# Tuning an antibody Fv against an ANTAR domain-containing protein

The target was an ANTAR domain-containing protein from Hyphomicrobiales, or possibly one domain of it.

Target sequence: MDYAHTDDGCFDDSALLVMGVAFDDACRSLRHLSRNYQTRELLALRIVGAAIRGERDPIRLCSQATSGLHVANGAELMSA

Starting Fv, with heavy (HC) and light (LC) chains each numbered sequentially: VH: QVQLKESGPGLVAPSQSLSITCTVSGFSILLYAINWVRQPPGKGLEWLGMIKFFDGTLYNSALKSRLSISKDNSKSQVFLKMNSLHTDDTARYYCARGDDDALSYWGQGTTLTVSS VL: DIQMTQSPASLSASVGETVTITCRASGNVRKYLAWYQQKQGKSPQLLVYYASELADGVPSRFSGSGSGTQYSLKINSLQPEDFGSYYCQHNYGSQLTFGGGTKLEIK

The structures were modelled rather than measured, so every effect on binding is a prediction.

## The heavy chain's CDR-H1 and CDR-H2 loops

The first round changed HC Leu31 to Gly, and the predicted effect was strongly negative. The leucine, in CDR-H1, had rested against target Tyr3, Tyr37, Arg40 and Glu41, with a backbone hydrogen bond to Arg40. With glycine there, the antibody could not be placed reliably. Removing the side chain probably emptied a well-filled site and loosened the loop. The starting design remained the baseline, the best design so far, on which each new round was built.

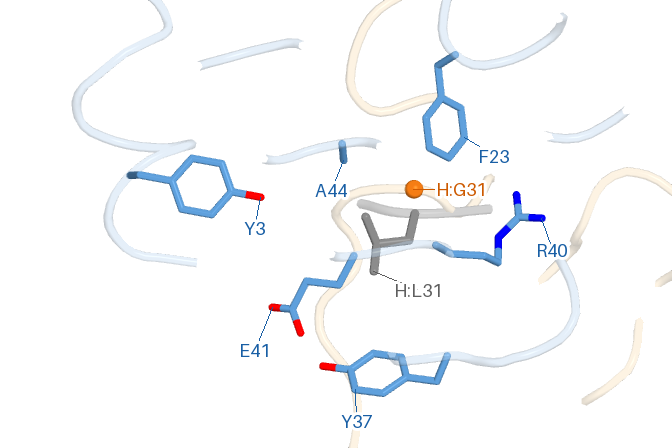
HC Leu31 (gray) to Gly (orange), with target residues in blue, including Tyr3, Tyr37, Arg40 and Glu41. In every panel, a dashed line is a polar contact in that particular model; the discussion ignores those that don't recur across predictions.

Round 2 paired HC Phe54 to Ala with HC Asp101 to Glu, and the result was superior by the score. In CDR-H2, the phenylalanine had spanned target Leu16, Met19, Phe23, Ile47 and Val48, whereas alanine reached only Leu16. In CDR-H3, the longer acid moved its salt bridge from target Arg28 to Arg31. The antibody shifted, bringing HC Tyr32 onto target Tyr37 and HC Phe53 onto target Thr6 and Met19, while HC Asp100 lost its salt bridge to target Arg35. A better overall fit may have outweighed the lost contacts. Both mutations entered the baseline.

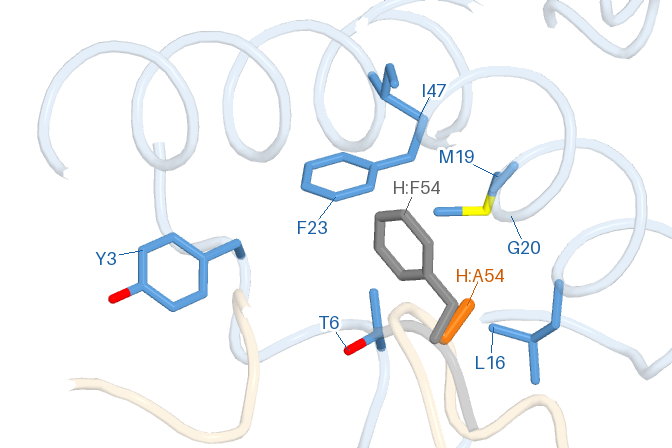
HC Phe54 to Ala beside target Leu16, Met19, Phe23 and Ile47.

Round 3 combined HC Leu30 to Gln, HC Leu31 to Thr and LC Tyr32 to Asn. By the model, this variant was far less likely to bind. HC Leu30 had touched target Tyr3 and Ala4, HC Leu31 had lain among target Tyr3, Tyr37 and Glu41, and LC Tyr32 had covered target Arg28. No dependable complex emerged. Polar replacements plausibly removed too much packing surface, though their separate effects were unknown.

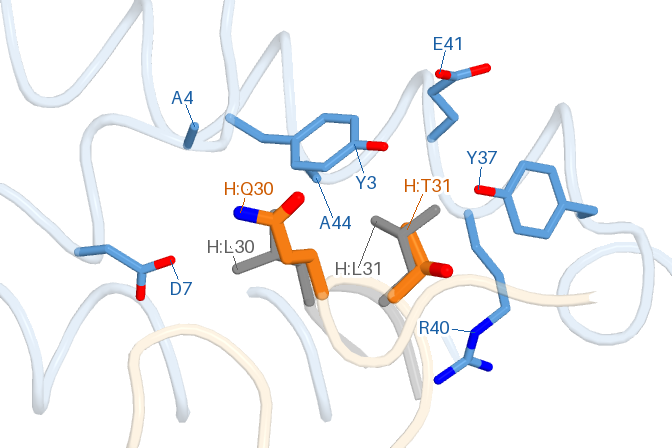
HC Leu31 to Thr and HC Leu30 to Gln, laid onto the earlier design's pose, near target Tyr3, Ala4, Tyr37 and Glu41.

In round 4, HC Ser28 to Val and LC Tyr50 to Trp together had a negative predicted effect. The serine had grazed target Tyr3 and Tyr37, and valine grazed only Tyr37. In CDR-L2, tryptophan lay against target Arg31 as tyrosine had. Elsewhere, HC Lys52 gained packing with target Asp24, and HC Phe53 left target Thr6. These small differences did not explain the decline.

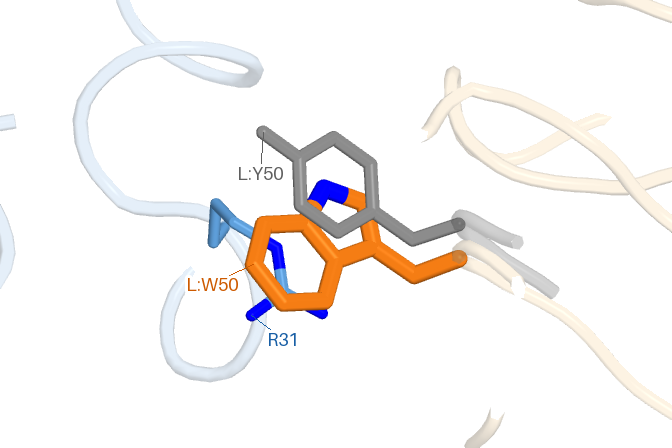
LC Tyr50 to Trp next to target Arg31.

Round 5 introduced HC Leu31 to Phe and HC Ala54 to Phe, a pair that was inferior by the score. HC Phe31 kept the leucine's partners and added target Ala44. HC Phe54 extended beyond target Leu16 to Met19, Gly20, Ile47 and Val48. However, the neighbouring HC Phe53 lost target Thr6 and Met19. The added rings may have crowded an existing fit, and touching more of the target did not make a better design.

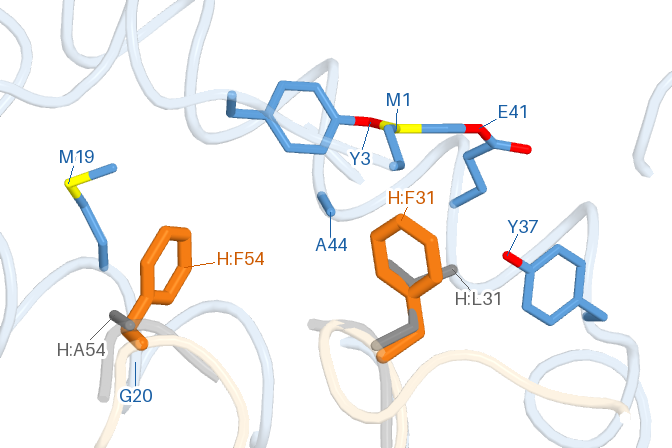
HC Leu31 to Phe and HC Ala54 to Phe, with target Tyr3, Met19, Gly20, Tyr37 and Ala44.

HC Leu30 to Ile and LC Leu96 to His made up round 6, and the predicted effect was positive. Isoleucine kept a hydrophobic contact with target Tyr3 but gave up Ala4. LC position 96, in CDR-L3, had no consistent target partner before or after. The contacts offered no clear reason for the gain. Both mutations were carried forward.

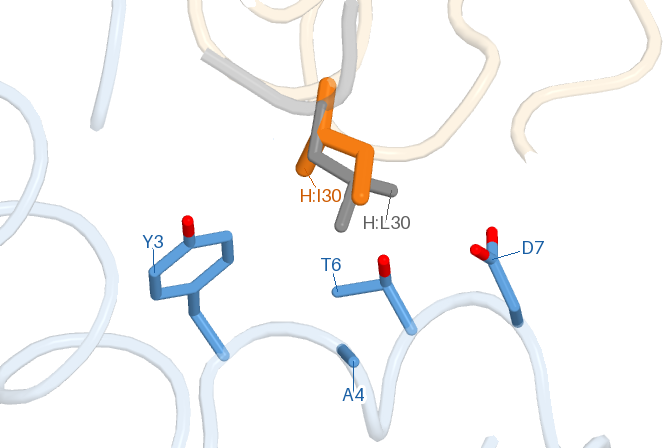
HC Leu30 to Ile near target Tyr3, Ala4, Thr6 and Asp7.

## CDR-H3 and the surrounding loops

Round 7 changed HC Asp100 to Phe, with an essentially neutral predicted effect. This CDR-H3 aspartate had formed a salt bridge with target Arg40, but it also sat close to the negative charge of target Asp24. Phenylalanine kept the packing with target Cys27 and the backbone hydrogen bond to Arg28, and it leaned against Arg28 and Arg31. Relief from repulsion and extra packing may have just offset the lost salt bridge. The baseline kept the aspartate.

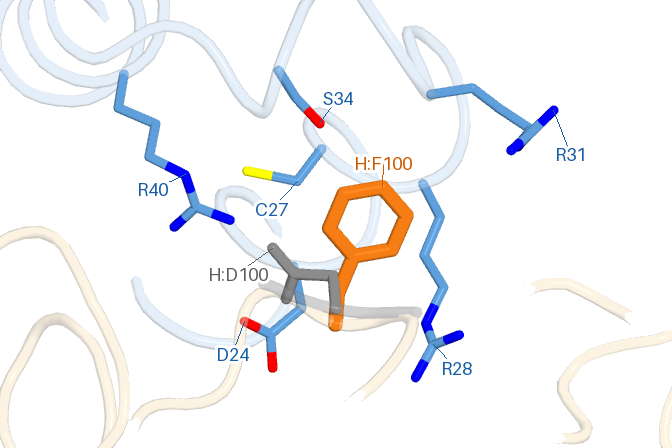
HC Asp100 to Phe among target Asp24, Cys27, Arg28, Arg31 and Arg40.

Round 8 brought HC Ile30 to Val, HC Ala54 to Thr and LC Tyr50 to Ile, and was far inferior by the score. Valine added target Met1 to the Tyr3 contact. Threonine stayed on target Leu16, hydrogen-bonded to its backbone and reached Met19. LC Ile50 still met target Arg31, but had no ring to offer its charged group. The antibody moved: HC Asp100 left target Asp24 and Cys27 for Arg35, HC Glu101 paired with target Arg28, and HC Asn73 lost a hydrogen bond to target Asp7. The rearrangement may have cost more than the new contacts returned.

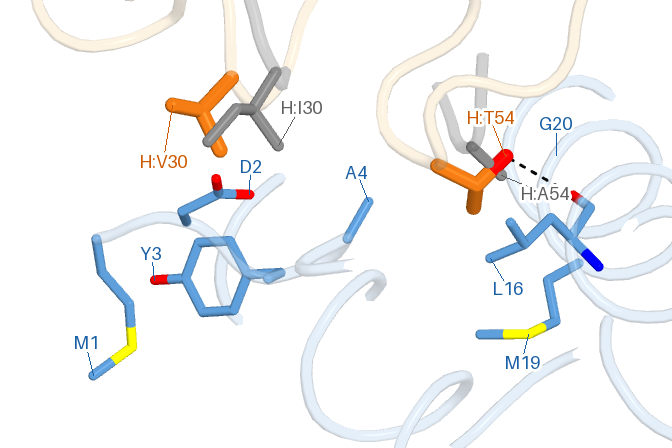
HC Ala54 to Thr and HC Ile30 to Val, with target Met1, Tyr3, Leu16 and Met19.

In round 9, HC Leu31 to Trp and HC Tyr32 to Arg left the antibody much less likely to bind, by the model. The leucine had filled its site between target Tyr3, Tyr37, Arg40 and Glu41. The tyrosine had pressed against target Tyr37 and Arg40 and hydrogen-bonded to the backbone of Arg35 and Tyr37. The variant's placement was too uncertain to interpret. Tryptophan may have been too bulky, and arginine may have been repelled by the target's own arginines.

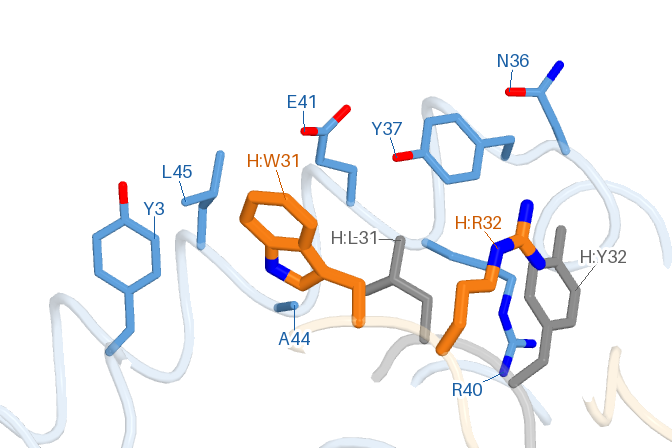
HC Leu31 to Trp and HC Tyr32 to Arg near target Tyr3, Tyr37, Arg40 and Glu41.

Round 10 changed LC Tyr32 to Leu, LC Glu53 to Trp and LC Asn91 to Ile, and the predicted effect was negative. Leucine only brushed target Arg28, which the tyrosine had covered. Tryptophan exchanged a faint contact with target Arg31 for packing against His32. LC position 91 retained its backbone hydrogen bond to target Arg28, but HC Asp100 lost its own. A looser hold on that arginine was a plausible cause.

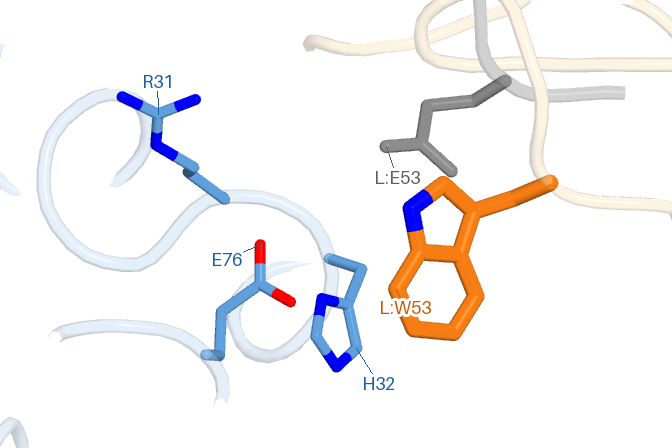
LC Glu53 to Trp with target Arg31, His32 and Glu76.

HC Ser28 to Met, alone in round 11, was inferior by the score. Methionine kept the serine's contact with target Tyr37 and added a backbone hydrogen bond to it. Further along CDR-H1, however, HC Leu31 lost its packing against target Arg40, and HC Tyr32 lost its bond to the target Arg35 backbone. The longer side chain seemed to gain locally at its neighbours' expense.

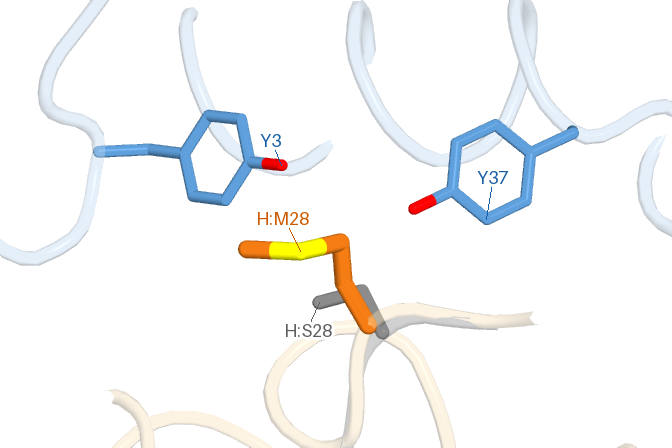
HC Ser28 to Met beside target Tyr3 and Tyr37.

## Around target Asp24 and Leu16

Round 12 changed HC Asp100 to Gln, which made the design more likely to bind, by the model. Glutamine replaced the repulsion with target Asp24 and the salt bridge with Arg40 by hydrogen bonds to both. It also packed against target Asp24, Cys27 and Arg28 and kept the backbone bond to Arg28. A neutral amide can both donate and accept hydrogen bonds, which suits a site between an acid and a base. That probably explained why it helped where phenylalanine, which removed the charge but could form neither side-chain bond, had not. HC Gln100 joined the baseline.

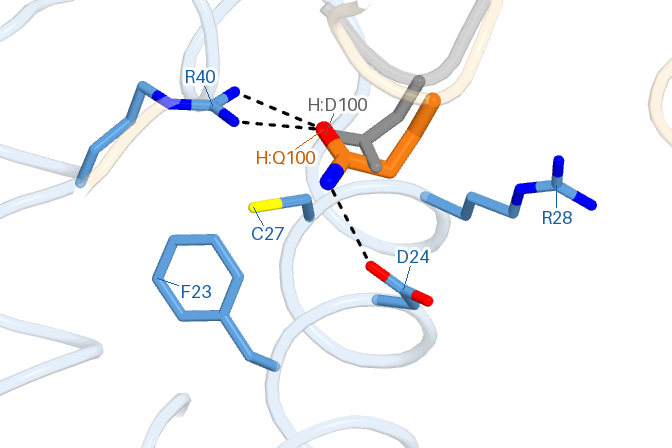
HC Asp100 to Gln among target Asp24, Cys27, Arg28 and Arg40.

Round 13 combined HC Ala54 to Phe, HC Gln100 to Glu and LC His96 to Phe, with a negative predicted effect. HC Phe54 spread from target Leu16 to Tyr3, Ala4, Met19, Gly20, Ile47 and Val48, while HC Phe53 gained target Tyr3 but again lost Met19. Glutamate traded the amide's hydrogen bonds for a salt bridge to target Arg40 and put a negative charge back beside Asp24. LC Phe96 just reached target Arg28. Crowding, repulsion or both could have been responsible.

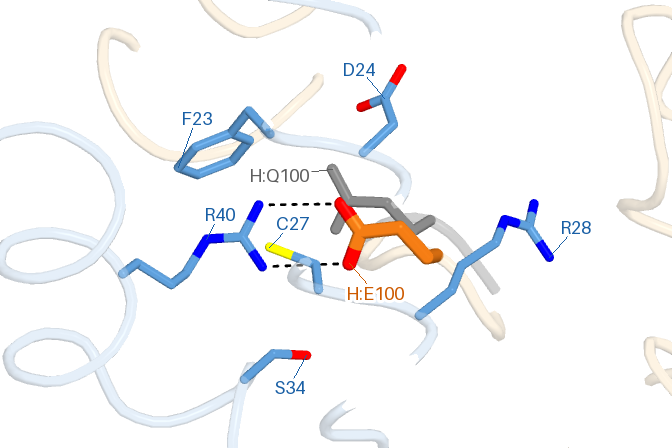
HC Gln100 to Glu with target Asp24, Cys27, Arg28 and Arg40.

In round 14, HC Ala33 to Pro, HC Ile34 to Val and HC Gly56 to Asn gave a design superior by the score. None of the old residues had held a steady target contact. Asparagine, in CDR-H2, now hydrogen-bonded to the backbone of target Leu16, proline grazed target Arg40, and valine stayed out of contact. HC Tyr32 also gained a bond to the target Tyr37 backbone. The new bonds may have helped, as may a CDR-H1 stiffened by proline, but no mutation was tested alone. All three passed into the baseline.

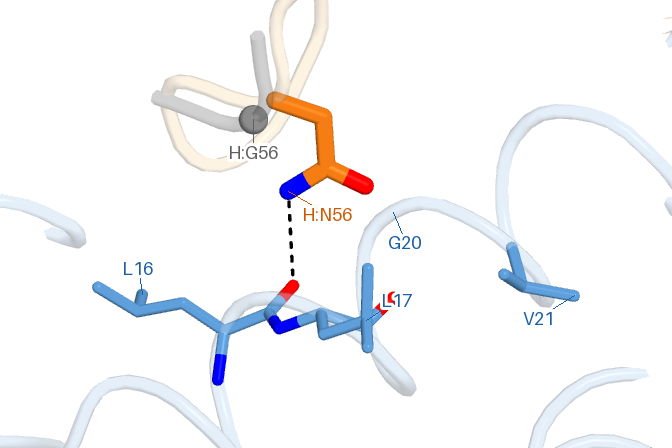
HC Gly56 to Asn beside target Leu16, Leu17, Gly20 and Val21.

## The binder's aromatic residues and their neighbours

Round 15 paired HC Leu31 to Ile with HC Phe53 to Leu, and the predicted effect was strongly negative. Isoleucine kept target Tyr37, Arg40 and Glu41 but lost Tyr3. The phenylalanine had covered target Met19, Phe23 and Ala44, whereas leucine met Tyr3 and Phe23. LC Tyr49 also lost its hydrogen bond to target Arg35. Although both replacements were hydrophobic, their shapes apparently fitted less well, and leucine may have been too small to span the patch under the ring.

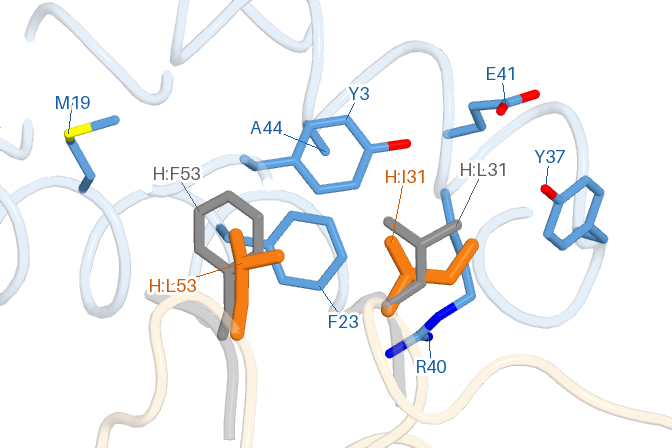
HC Leu31 to Ile and HC Phe53 to Leu, with target Tyr3, Met19, Phe23, Tyr37 and Ala44.

With HC Tyr32 to His and LC Tyr32 to Thr, the round 16 variant was less likely to bind, by the model. Histidine stayed against target Arg40 but lost the Tyr37 packing and the bonds to the Arg35 and Tyr37 backbone. Threonine scarcely reached target Arg28, where the ring had rested. HC Ile30 also left target Ala4, and HC Phe53 left target Met19. Both replacements probably lacked tyrosine's reach.

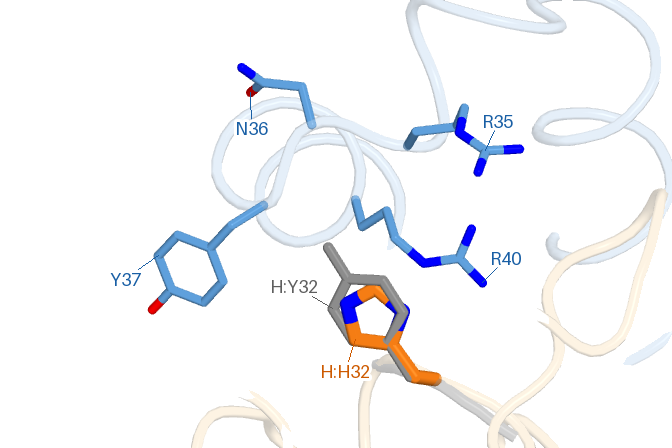
HC Tyr32 to His near target Arg35, Asn36, Tyr37 and Arg40.

Round 17 made three mutations, HC Ala54 to Gly, LC Tyr32 to Arg and LC Tyr92 to Asn, and was about level with the baseline by the score. Glycine kept only a trace of the target Leu16 contact. LC Arg32 replaced packing against target Arg28 with a nearby like charge, LC position 92 remained marginal, and LC Asn91 lost its bond to that arginine. Meanwhile, HC Phe53 gained target Thr6, HC Asn73 gained target Asp7, and HC Asn56 moved its bond to the target Leu17 backbone. These adjustments may have compensated, but the tolerance was not clearly explained. The baseline stood.

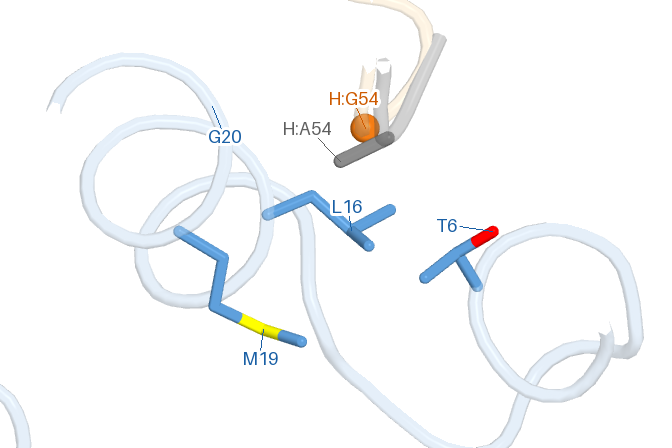
HC Ala54 to Gly with target Thr6, Leu16, Met19 and Gly20.

Round 18 combined HC Leu31 to Ile, HC Asp55 to Tyr and HC Gln100 to Glu, and the predicted effect was roughly neutral. Isoleucine retained all the leucine's partners and added target Phe23. That pointed toward HC Phe53 to Leu as the larger problem in round 15, without proving it. Tyrosine replaced a repulsion with target Asp7 by a hydrogen bond and also reached Thr6, while glutamate again paired with target Arg40 close to Asp24. Removing one repulsion and adding another may have cancelled out. None of these mutations was kept.

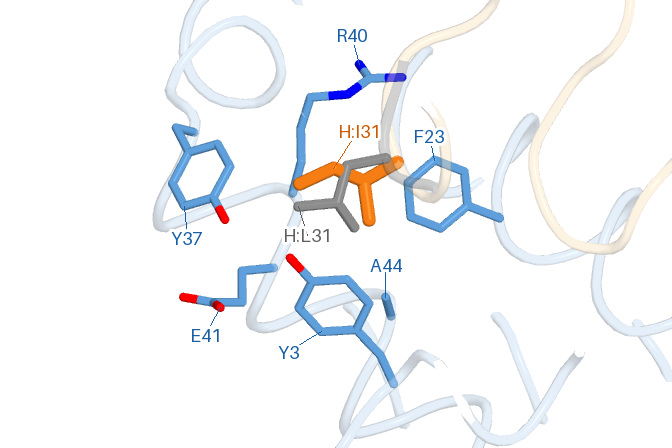
HC Leu31 to Ile among target Tyr3, Phe23, Tyr37, Arg40 and Glu41.

## The whole interface

The best design came from round 14. It was far superior to the start by the score, and its interface was modelled with confidence. It carried HC Leu30 to Ile, Ala33 to Pro, Ile34 to Val, Phe54 to Ala, Gly56 to Asn, Asp100 to Gln and Asp101 to Glu, together with LC Leu96 to His.

Final sequence: VH: QVQLKESGPGLVAPSQSLSITCTVSGFSIILYPVNWVRQPPGKGLEWLGMIKFADNTLYNSALKSRLSISKDNSKSQVFLKMNSLHTDDTARYYCARGDQEALSYWGQGTTLTVSS VL: DIQMTQSPASLSASVGETVTITCRASGNVRKYLAWYQQKQGKSPQLLVYYASELADGVPSRFSGSGSGTQYSLKINSLQPEDFGSYYCQHNYGSQHTFGGGTKLEIK

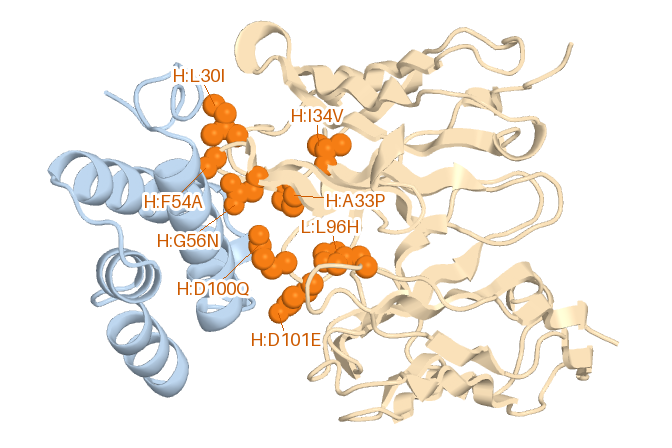
The whole final complex, with the target in pale blue, the binder in pale orange and side chains that differ from the start as orange spheres.

The predictions favored a medium-sized aliphatic residue at HC 31, set among target Tyr3, Tyr37, Arg40 and Glu41, and a tyrosine at HC 32 to reach the nearby target backbone. On the hydrophobic patch around target Leu16, Met19 and Phe23, they favored phenylalanine at HC 53 with a small neighbour at HC 54, and the best design added a hydrogen bond from HC Asn56. The only gain traced to a single mutation was glutamine at HC 100, a neutral amide bridging target Asp24 and Arg40. The target's Arg28 and Arg31 were met by LC Tyr32, LC Tyr50 and HC Glu101, although LC Tyr32 was replaceable in one combination.

The predictions argued against glycine at HC 31 and methionine at HC 28. Less certainly, because the mutations came in groups, they disfavored polar or aromatic residues at HC 31, bulk at HC 54, replacing the rings at HC 32 and HC 53, and returning an acid to HC 100. Extra contacts often failed to help when they came at the cost of a neighbour's.